Researcher: A leucine stands out on a strand of MraZ, a transcriptional regulator from Actinomycetota, with charged residues all around it. An 88-residue helical minibinder is meant to cover that patch.

The target sequence is MFTGEHERLLDEKGRLVLPPNFRRHLQDAAFIAKSLEAPCLMVYSAEEIEKVAERLIEQVQGKKVTADAQRRWSASISEVKTDAQGRIAIPTKLRDEIGLEREAVLIGVINRLEIWIPNEWNRIEGEPESELTESVWL

The binder starts as MSPAERRRLASQRIVERAGRRLIRRVARYPEATPGELALLERGLAIVVRIPEPNDRIALMNRLQDSARDDQGRPSAAKLAAFERRYGQ

A model of the two together, with the target as the first chain:
């Protein structure tokens, strides 16, 4: 499972190095999609995205999710490979969708990794702990 | 300026911004010591001297991992190890 918080800078090719605890689950491939509920990217292992797909199929059959929502989400998923240095290249389209430039925060969220821009993560993290400030970024 | 100079300056600005954020986050930890902040600043100085932009980014990521332990506390031991490995 995925836990913890890590700051990352992206290189000029839009790659970021995965922390070691995340690499074990993403070693062969990673599946990246834009979150529908938050301004972040979600990264799944092959095992975890299969479980998500199974739940999504059940929700469509149970009419909790439309078939069109399933099509849009499934089409948005990008498969990327983890390179020998433990890096994933985040597709430009997905970076643009959340405003990701060169600075990211990686968050483990049990069954997935999330990629946030610092200002958005600070806003959520800062509401209960207002002493955490990113005012130099404003 | 040349494309290489533009890339170098852009990388330097990115690292300086990330470094300021890292210093502020560590300094706000209630039990952060001046010694820990000094080690962090020395680590950042090592990073900013790296001339190749992608190597500088890679080393900055290592510094960010070295600043705090598994519980989020400032870690003098990890920062000292960073300096020993990547300093002169």
């Amino acid at each position: 499972m995925f836990t913890g918080e890590h700051e990352r800078l992206l290189d000029e090719k839009g790659r970021l190095v995965l922390p070691p605890n995340f690499r074990r689950h993403l070693q062969d491939a990673a599946f990246i999609a834009k979150s529908l509920e938050a301004p972040c990217l979600m990264v799944y292992s092959a095992e975890e995205i299969e479980k998500v797909a199974e739940r999504l199929i059940e929700q469509v059959q149970g009419k909790k999710v439309t078939a069109d929502a399933q099509r849009r989400w499934s089409a948005s998923i990008s498969e990327v490979k983890t390179d020998a240095q433990g890096r994933i290249a985040i597709p430009t389209k997905l970076r643009d969708e959340i405003g990701l430039e060169r600075e990211a925060v990686l968050i483990g969220v049990i069954n997935r990794l999330e990629i946030w821009i610092p200002n958005e993560w600070n806003r959520i993290e800062g509401e209960p702990e207002s002493e955490l400030t990113e005012s130099v970024w404003l | 300026m040349s494309p290489a100079e533009r890339r170098r300056l852009a990388s330097q600005r990115i690292v300086e911004r990330a470094g300021r954020r890292l210093i502020r986050r560590v300094a706000r930890y209630p039990e952060a010591t001046p010694g820990e902040l000094a080690l962090l600043e020395r680590g950042l100085a090592i990073v900013v001297r790296i001339p190749e932009p992608n190597d500088r980014i890679a080393l900055m990521n290592r510094l960010q991992d070295s600043a705090r332990d598994d519980q989020g506390r400032p870690s003098a031991a990890k920062l000292a190890a960073f300096e020993r490995r990547y300093g002169q």

Modeller: Every structure and binding outcome here comes from computation, not measurement. The binder starts with its first and third helices around that leucine, the target's Leu9.

Researcher: In the binder, is lysine in place of Ala18, with valine in place of Arg20, deleterious to binding?

Modeller: Yes, severely, by prediction. Ala18 rests against the target's Leu9, while Arg20 has no regular partner. The variant finds no reliable binding position, perhaps because a long, charged lysine suits that greasy spot poorly.

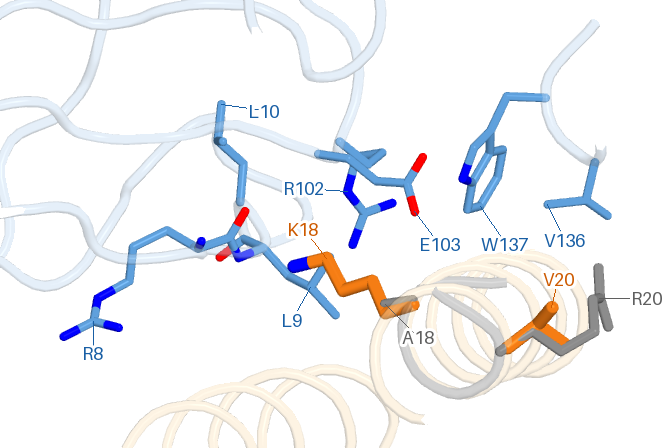
Lysine in place of Ala18 and valine in place of Arg20, laid onto the parent's pose near target Leu9 and Glu103, with old side chains gray, new ones orange and target residues blue. These views use one predicted model apiece and draw its polar contacts as dashes; the discussion ignores those that don't recur across predictions.

Researcher: Tell me if tyrosine in place of Arg7, methionine in place of Ala18 and threonine in place of Glu36 compromise binding.

Modeller: Yes, predicted binding is badly compromised, with no trustworthy pose. Arg7's salt bridge to the target's Glu12 is gone, and methionine adds bulk beside its Leu9. Glu36 lies outside the interface.

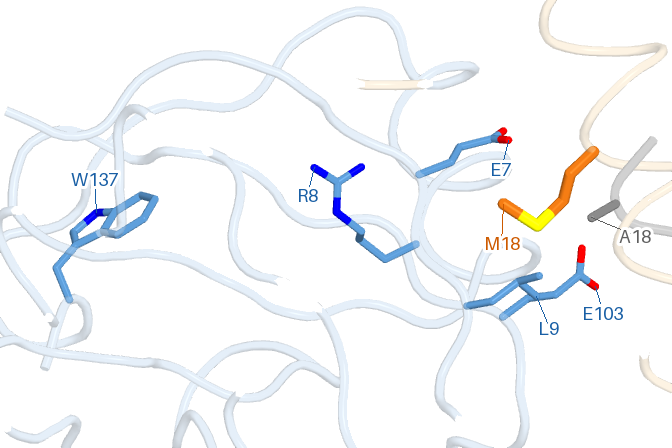
Methionine in place of Ala18, near target Glu7 and Leu9.

Researcher: Are tyrosine in place of Arg7, valine in place of Ile57 and leucine in place of Gln64 harmful or helpful to the complex?

Modeller: Harmful, in the prediction. Tyrosine trades the salt bridge with the target's Glu12 for a hydrogen bond to its Arg102, and valine still meets its Leu9. Leucine cannot keep glutamine's hydrogen bond to the target's Glu7 backbone. The binder shifts, and its Arg25 and Arg68 lose their bridges to that glutamate.

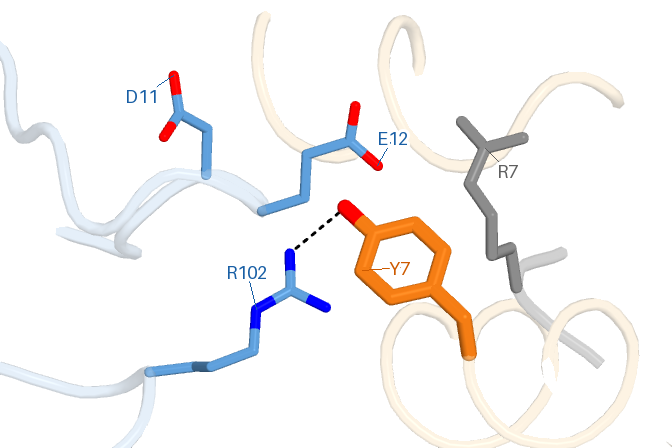
Tyrosine in place of Arg7, near target Glu12 and Arg102.

Researcher: With phenylalanine in place of Val15, glutamine in place of Ala18 and methionine in place of Arg20, is the binder a weaker or stronger partner?

Modeller: Much weaker, the prediction suggests, and its placement is uncertain. Val15 grazes the target's Leu9 and Ala18 leans on it, so enlarging both may crowd it.

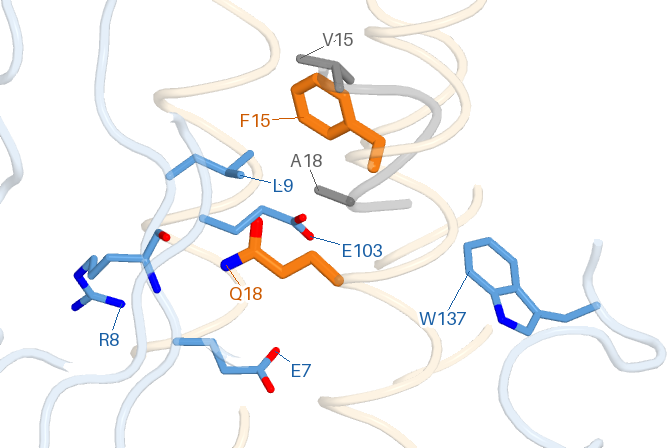
Glutamine in place of Ala18 and phenylalanine in place of Val15, near target Leu9.

Researcher: If you tried lysine in place of Arg7, threonine in place of Arg25 and methionine in place of Gln64, what would you anticipate?

Modeller: A decline in predicted binding. Arg25 pairs with the target's Glu5, Glu7 and Glu125, whereas short, neutral threonine hardly reaches Glu7. Lysine touches the target's Glu12 without a salt bridge. Methionine lies against its Glu7 and Arg8 but gives up the backbone hydrogen bond.

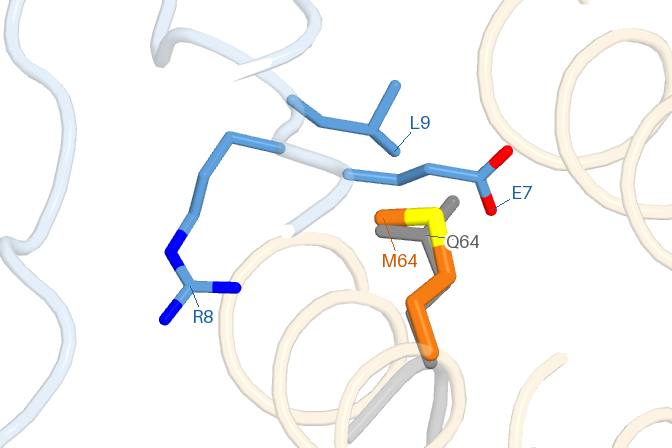
Methionine in place of Gln64, near target Glu7 and Arg8.

Researcher: Are proline in place of Arg28, aspartate in place of Gln64 and glycine in place of Asp65 deleterious?

Modeller: Yes, the predicted harm is large, and no dependable complex forms. Aspartate would put negative charge beside the target's Glu7, and glycine removes the salt bridge to its Arg8. Proline and glycine can also destabilize helices.

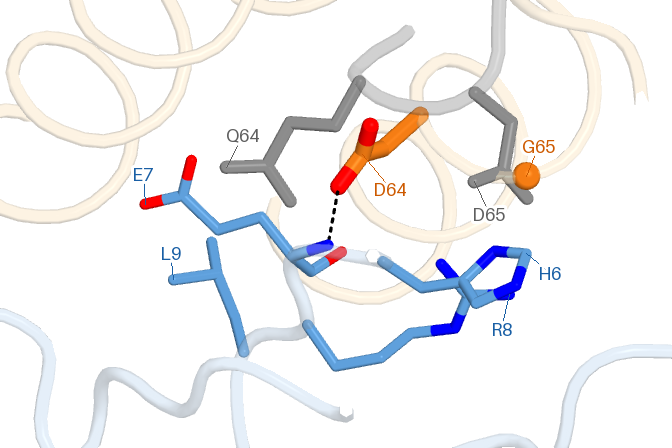
Aspartate in place of Gln64 and glycine in place of Asp65, near target Glu7 and Arg8.

Researcher: Tell me if alanine in place of Val48, aspartate in place of Asn54 and valine in place of Ile57 compromise binding.

Modeller: They don't; they are predicted to strengthen it, and this becomes the parent sequence. Where asparagine only brushes the target's Asp11 and Glu12, aspartate hydrogen-bonds to the Glu12 backbone, despite the like charges. Valine stays on the target's Leu9, and position 48 remains out of contact. No single edit can take the credit.

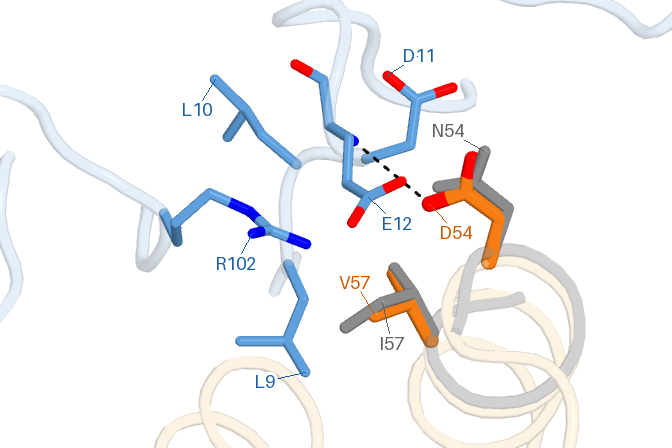
Valine in place of Ile57 and aspartate in place of Asn54, near target Leu9, Asp11 and Glu12.

Researcher: Are serine in place of Arg7 and lysine in place of Ala18 harmful or helpful?

Modeller: Very harmful, as modelled. Serine loses the bridge to the target's Glu12. Lysine touches its Leu9 and pairs with its Glu7, but the binder moves, and Arg25 lets go of the target's Glu5. A new salt bridge need not mean a better interface.

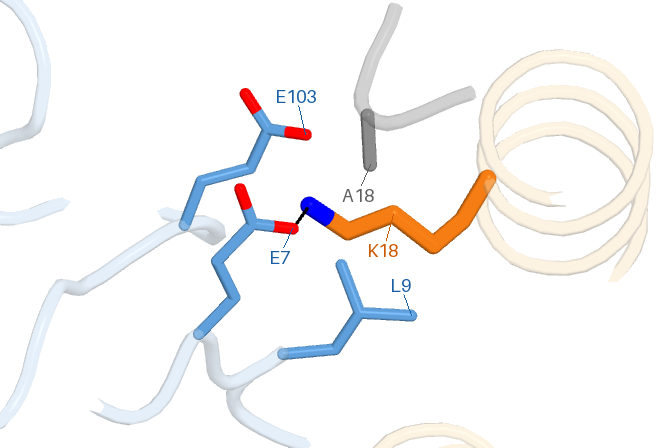
Lysine in place of Ala18, near target Glu7, Leu9 and Glu103.

Researcher: Do tryptophan in place of Ile14, lysine in place of Arg17 and valine in place of Asn61 make a weaker or stronger partner?

Modeller: A far weaker one is predicted, without a settled pose. Ile14 fits between the target's Leu9 and Arg102, where tryptophan may be too large. Lysine has less reach than arginine toward its Glu103, and valine cannot make Asn61's hydrogen bond to its Leu9 backbone.

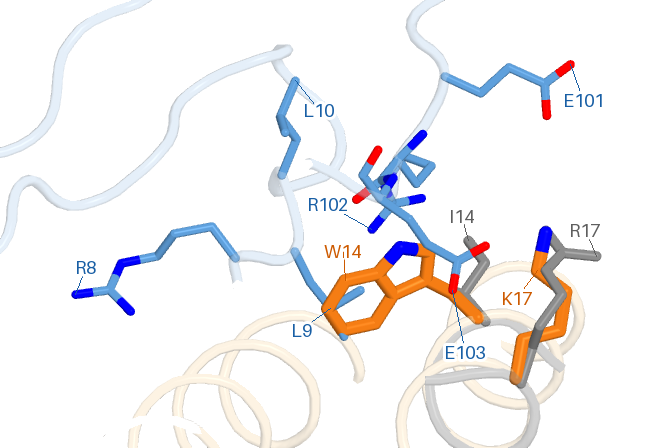
Tryptophan in place of Ile14 and lysine in place of Arg17, laid onto the parent's pose near target Leu9, Arg102 and Glu103.

Researcher: What would you anticipate from proline in place of Ala18, glutamate in place of Arg25 and alanine in place of Arg68?

Modeller: A steep decline in predicted binding, with no convincing arrangement. Both arginines that bridge to the target's Glu7 disappear, one replaced by a charge that should repel it. Proline may also kink the first helix.

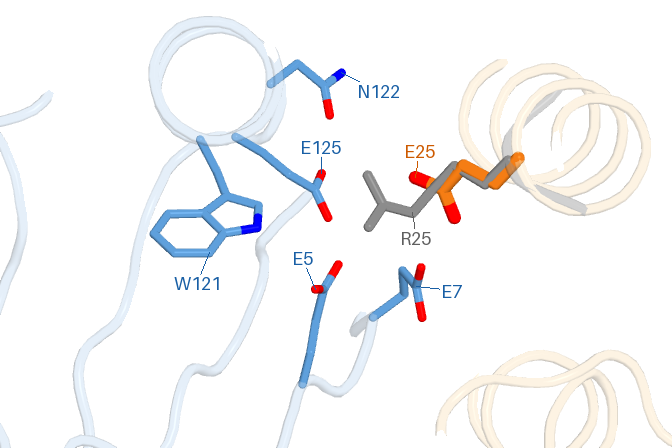
Glutamate in place of Arg25, laid onto the parent's pose near target Glu5, Glu7 and Glu125.

Researcher: Are valine in place of Ala18, leucine in place of Met60 and glutamate in place of Arg68 deleterious?

Modeller: Yes, they are predicted to be. The binder shifts, valine loses alanine's contact with the target's Leu9, and leucine only skims it where methionine sat firmly. Glutamate forfeits the bridge to the target's Glu7. Staying hydrophobic apparently does not guarantee a fit.

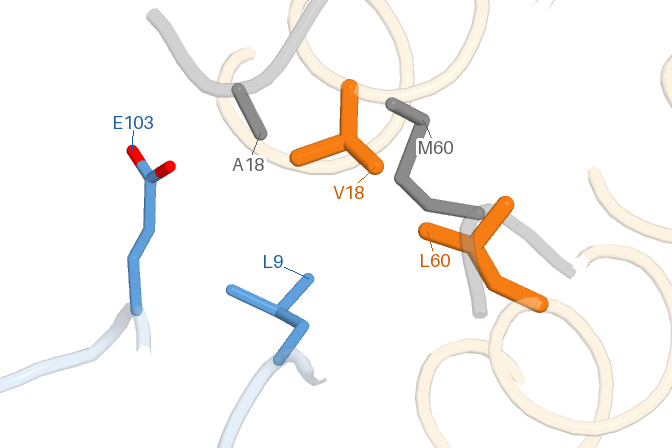
Valine in place of Ala18 and leucine in place of Met60, near target Leu9.

Researcher: Tell me if leucine in place of Gln64 and methionine in place of Arg68 compromise binding.

Modeller: They don't; predicted binding improves, and both enter the parent sequence. Leucine lies against the target's Glu7 without glutamine's hydrogen bond, and methionine makes no lasting contact. The binder's Arg21 now pairs with that glutamate, while Arg25 loses its salt bridges. These contacts do not readily explain the gain.

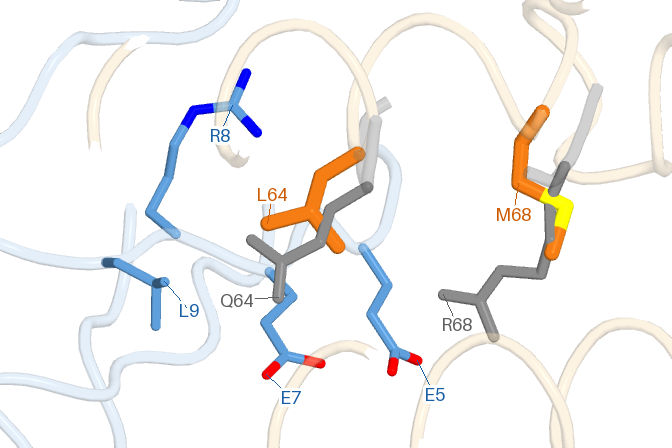
Leucine in place of Gln64 and methionine in place of Arg68, near target Glu7 and Arg8.

Researcher: Are isoleucine in place of Arg21, glutamate in place of Asp54 and arginine in place of Asp65 harmful or helpful?

Modeller: Severely harmful, by prediction, leaving no credible pose. Isoleucine cannot replace Arg21's bridges to the target's Glu7 and Glu103, and the new arginine would face its Arg8. Glutamate keeps a negative charge near its Glu12. Lost charge pairing is a plausible cause.

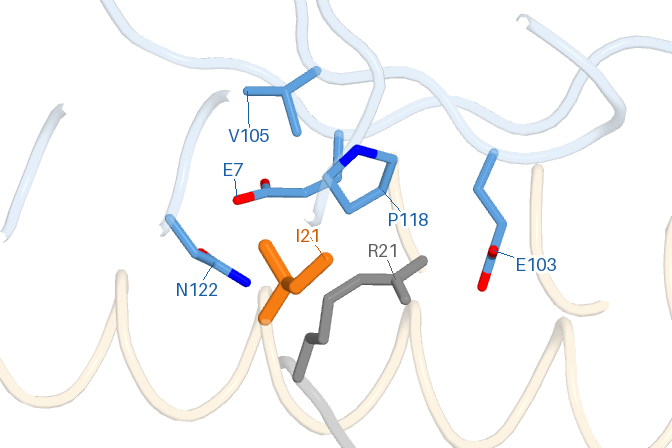
Isoleucine in place of Arg21, near target Glu7, Glu103 and Pro118.

Researcher: Do lysine in place of Arg7, aspartate in place of Pro53 and isoleucine in place of Met60 give a weaker or stronger partner?

Modeller: Much weaker, it appears from the prediction. Lysine keeps the bridge to the target's Glu12, and isoleucine still meets its Leu9. Aspartate pairs with its Arg102 but brings another negative charge close to Glu12. That repulsion may contribute, as may the binder's Arg21 slipping off the target's Pro118.

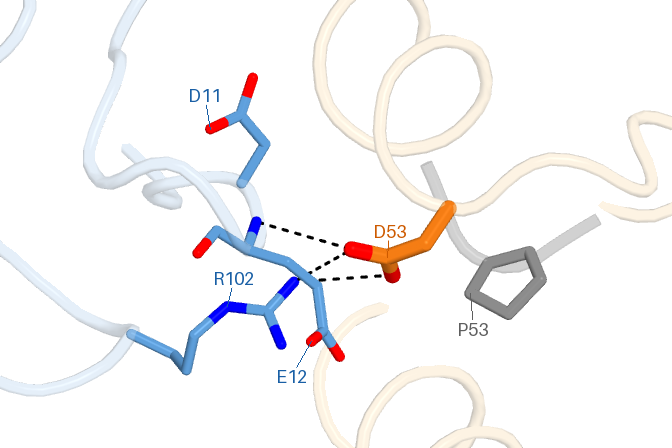
Aspartate in place of Pro53, near target Glu12 and Arg102.

Researcher: What would you anticipate from serine in place of Thr33, isoleucine in place of Leu39 and asparagine in place of Asp54?

Modeller: Essentially no predicted change, so the parent sequence stays. Positions 33 and 39 are off the interface. Asparagine sheds both the like charge and most of the contact with the target's Glu12, effects that may cancel.

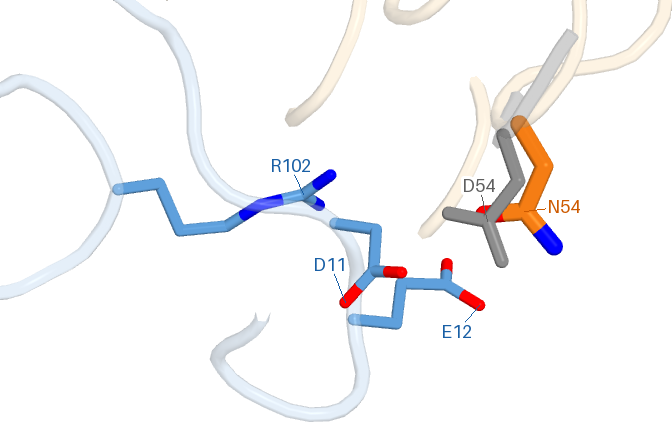
Asparagine in place of Asp54, near target Asp11 and Glu12.

Researcher: Are methionine in place of Arg7, leucine in place of Ala18 and threonine in place of Pro53 deleterious?

Modeller: Yes, heavily, in the model, which cannot place the binder with confidence. Methionine cannot salt-bridge to the target's Glu12, which Pro53 only grazes. Leucine again enlarges position 18 beside the target's Leu9, suggesting that space there is limited.

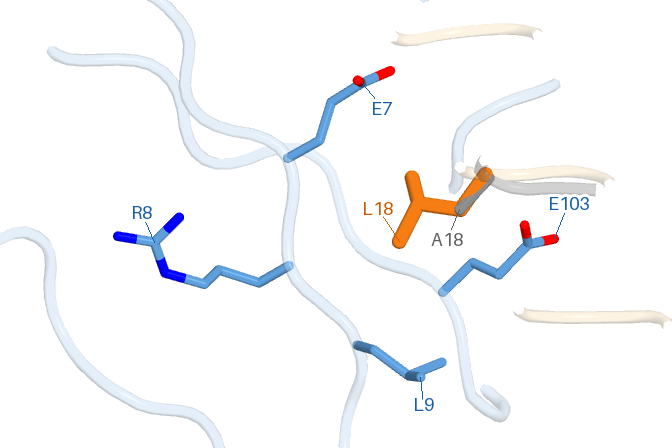
Leucine in place of Ala18, near target Glu7 and Leu9.

Researcher: Tell me if tyrosine in place of Arg7, threonine in place of Ser11 and glutamate in place of Ser66 compromise binding.

Modeller: No, they strengthen predicted binding, and all join the parent sequence. Tyrosine leaves the target's Glu12 to lie against its Arg102. Threonine touches and hydrogen-bonds to that same arginine, where serine had no regular contact. Position 66 stays free. The binder shifts, pairing Arg25 with the target's Glu7 and Arg28 with its Glu125. This tyrosine also appears in poorer designs, so context seems to matter.

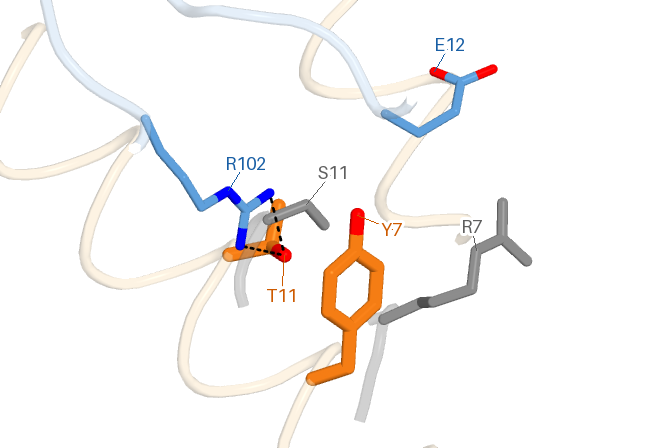
Tyrosine in place of Arg7 and threonine in place of Ser11, near target Glu12 and Arg102.

Researcher: Are lysine in place of Arg25 and glycine in place of Asp54 harmful or helpful?

Modeller: Harmful, by prediction. Lysine keeps the hydrogen bond to the target's Glu5 backbone but loses the bridge to its Glu7, so charge alone seems insufficient. Glycine gives up contact with its Glu12 and may loosen the third helix.

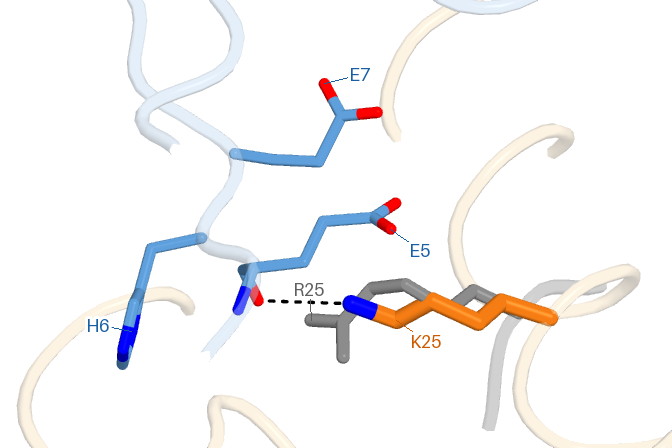
Lysine in place of Arg25, near target Glu5 and Glu7.

Researcher: Do glutamine in place of Tyr7, threonine in place of Val57 and histidine in place of Asp65 make a weaker or stronger partner?

Modeller: Far weaker, as computed. The binder shifts, and none of the new residues holds a contact. Gone are tyrosine's contact with the target's Arg102, valine's with its Leu9, and aspartate's bridges to its Arg8 and Arg23.

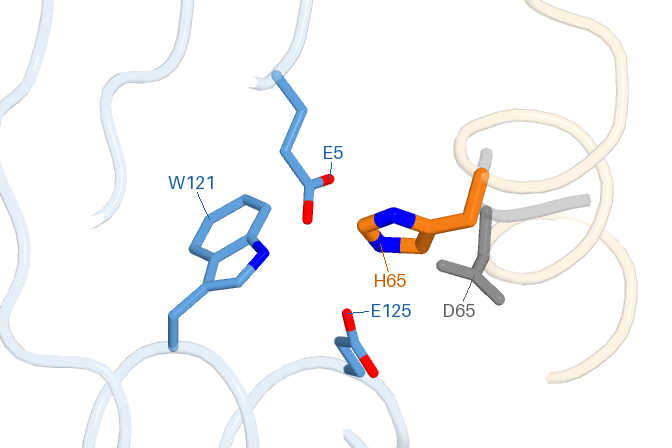
Histidine in place of Asp65, with the old binder laid onto the new pose, near target Glu5, Trp121 and Glu125.

Researcher: Which design comes out best?

Modeller: The parent sequence carrying Tyr7, Thr11, Ala48, Asp54, Val57, Leu64, Glu66 and Met68. It is predicted to bind far better than the start, with a confidently modelled interface.

Its sequence is MSPAERYRLATQRIVERAGRRLIRRVARYPEATPGELALLERGLAIVARIPEPDDRVALMNRLLDEAMDDQGRPSAAKLAAFERRYGQ

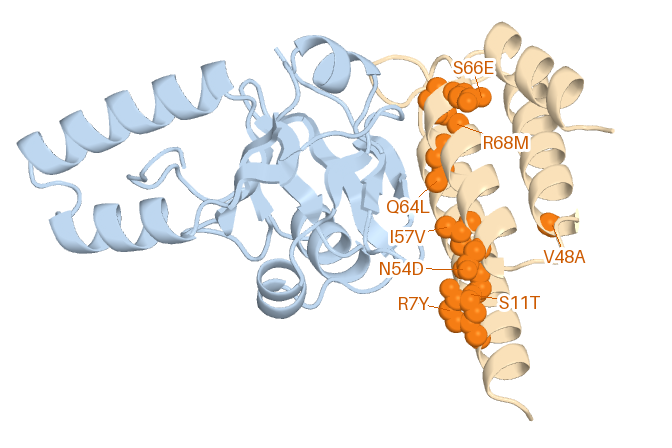
The whole final complex, with the target pale blue, the binder pale orange and side chains that differ from the start as orange spheres.

Researcher: What does this target want from a binder?

Modeller: The predictions favor a close hydrophobic fit around the target's Leu9, supplied by binder Ile14, Val57 and Met60, with Asn61 hydrogen-bonding to its backbone. Binder Tyr7 and Thr11 cover the target's Arg102, and Leu22 and Leu64 lie against its Glu7.

Around that core they favor complementary charge. Binder Arg17, Arg25 and Arg28 meet the target's Glu103, Glu7 and Glu125, while Arg21 hydrogen-bonds to its Asn122. Binder Asp65 pairs with the target's Arg8 and Arg23, and Asp70 with its Arg24.

They disfavor replacing the binder's small Ala18, giving up arginine at 21 or 25, losing the acid at 65, and adding proline or glycine within the contacting helices. Because the edits come in groups, each of these preferences is an inference.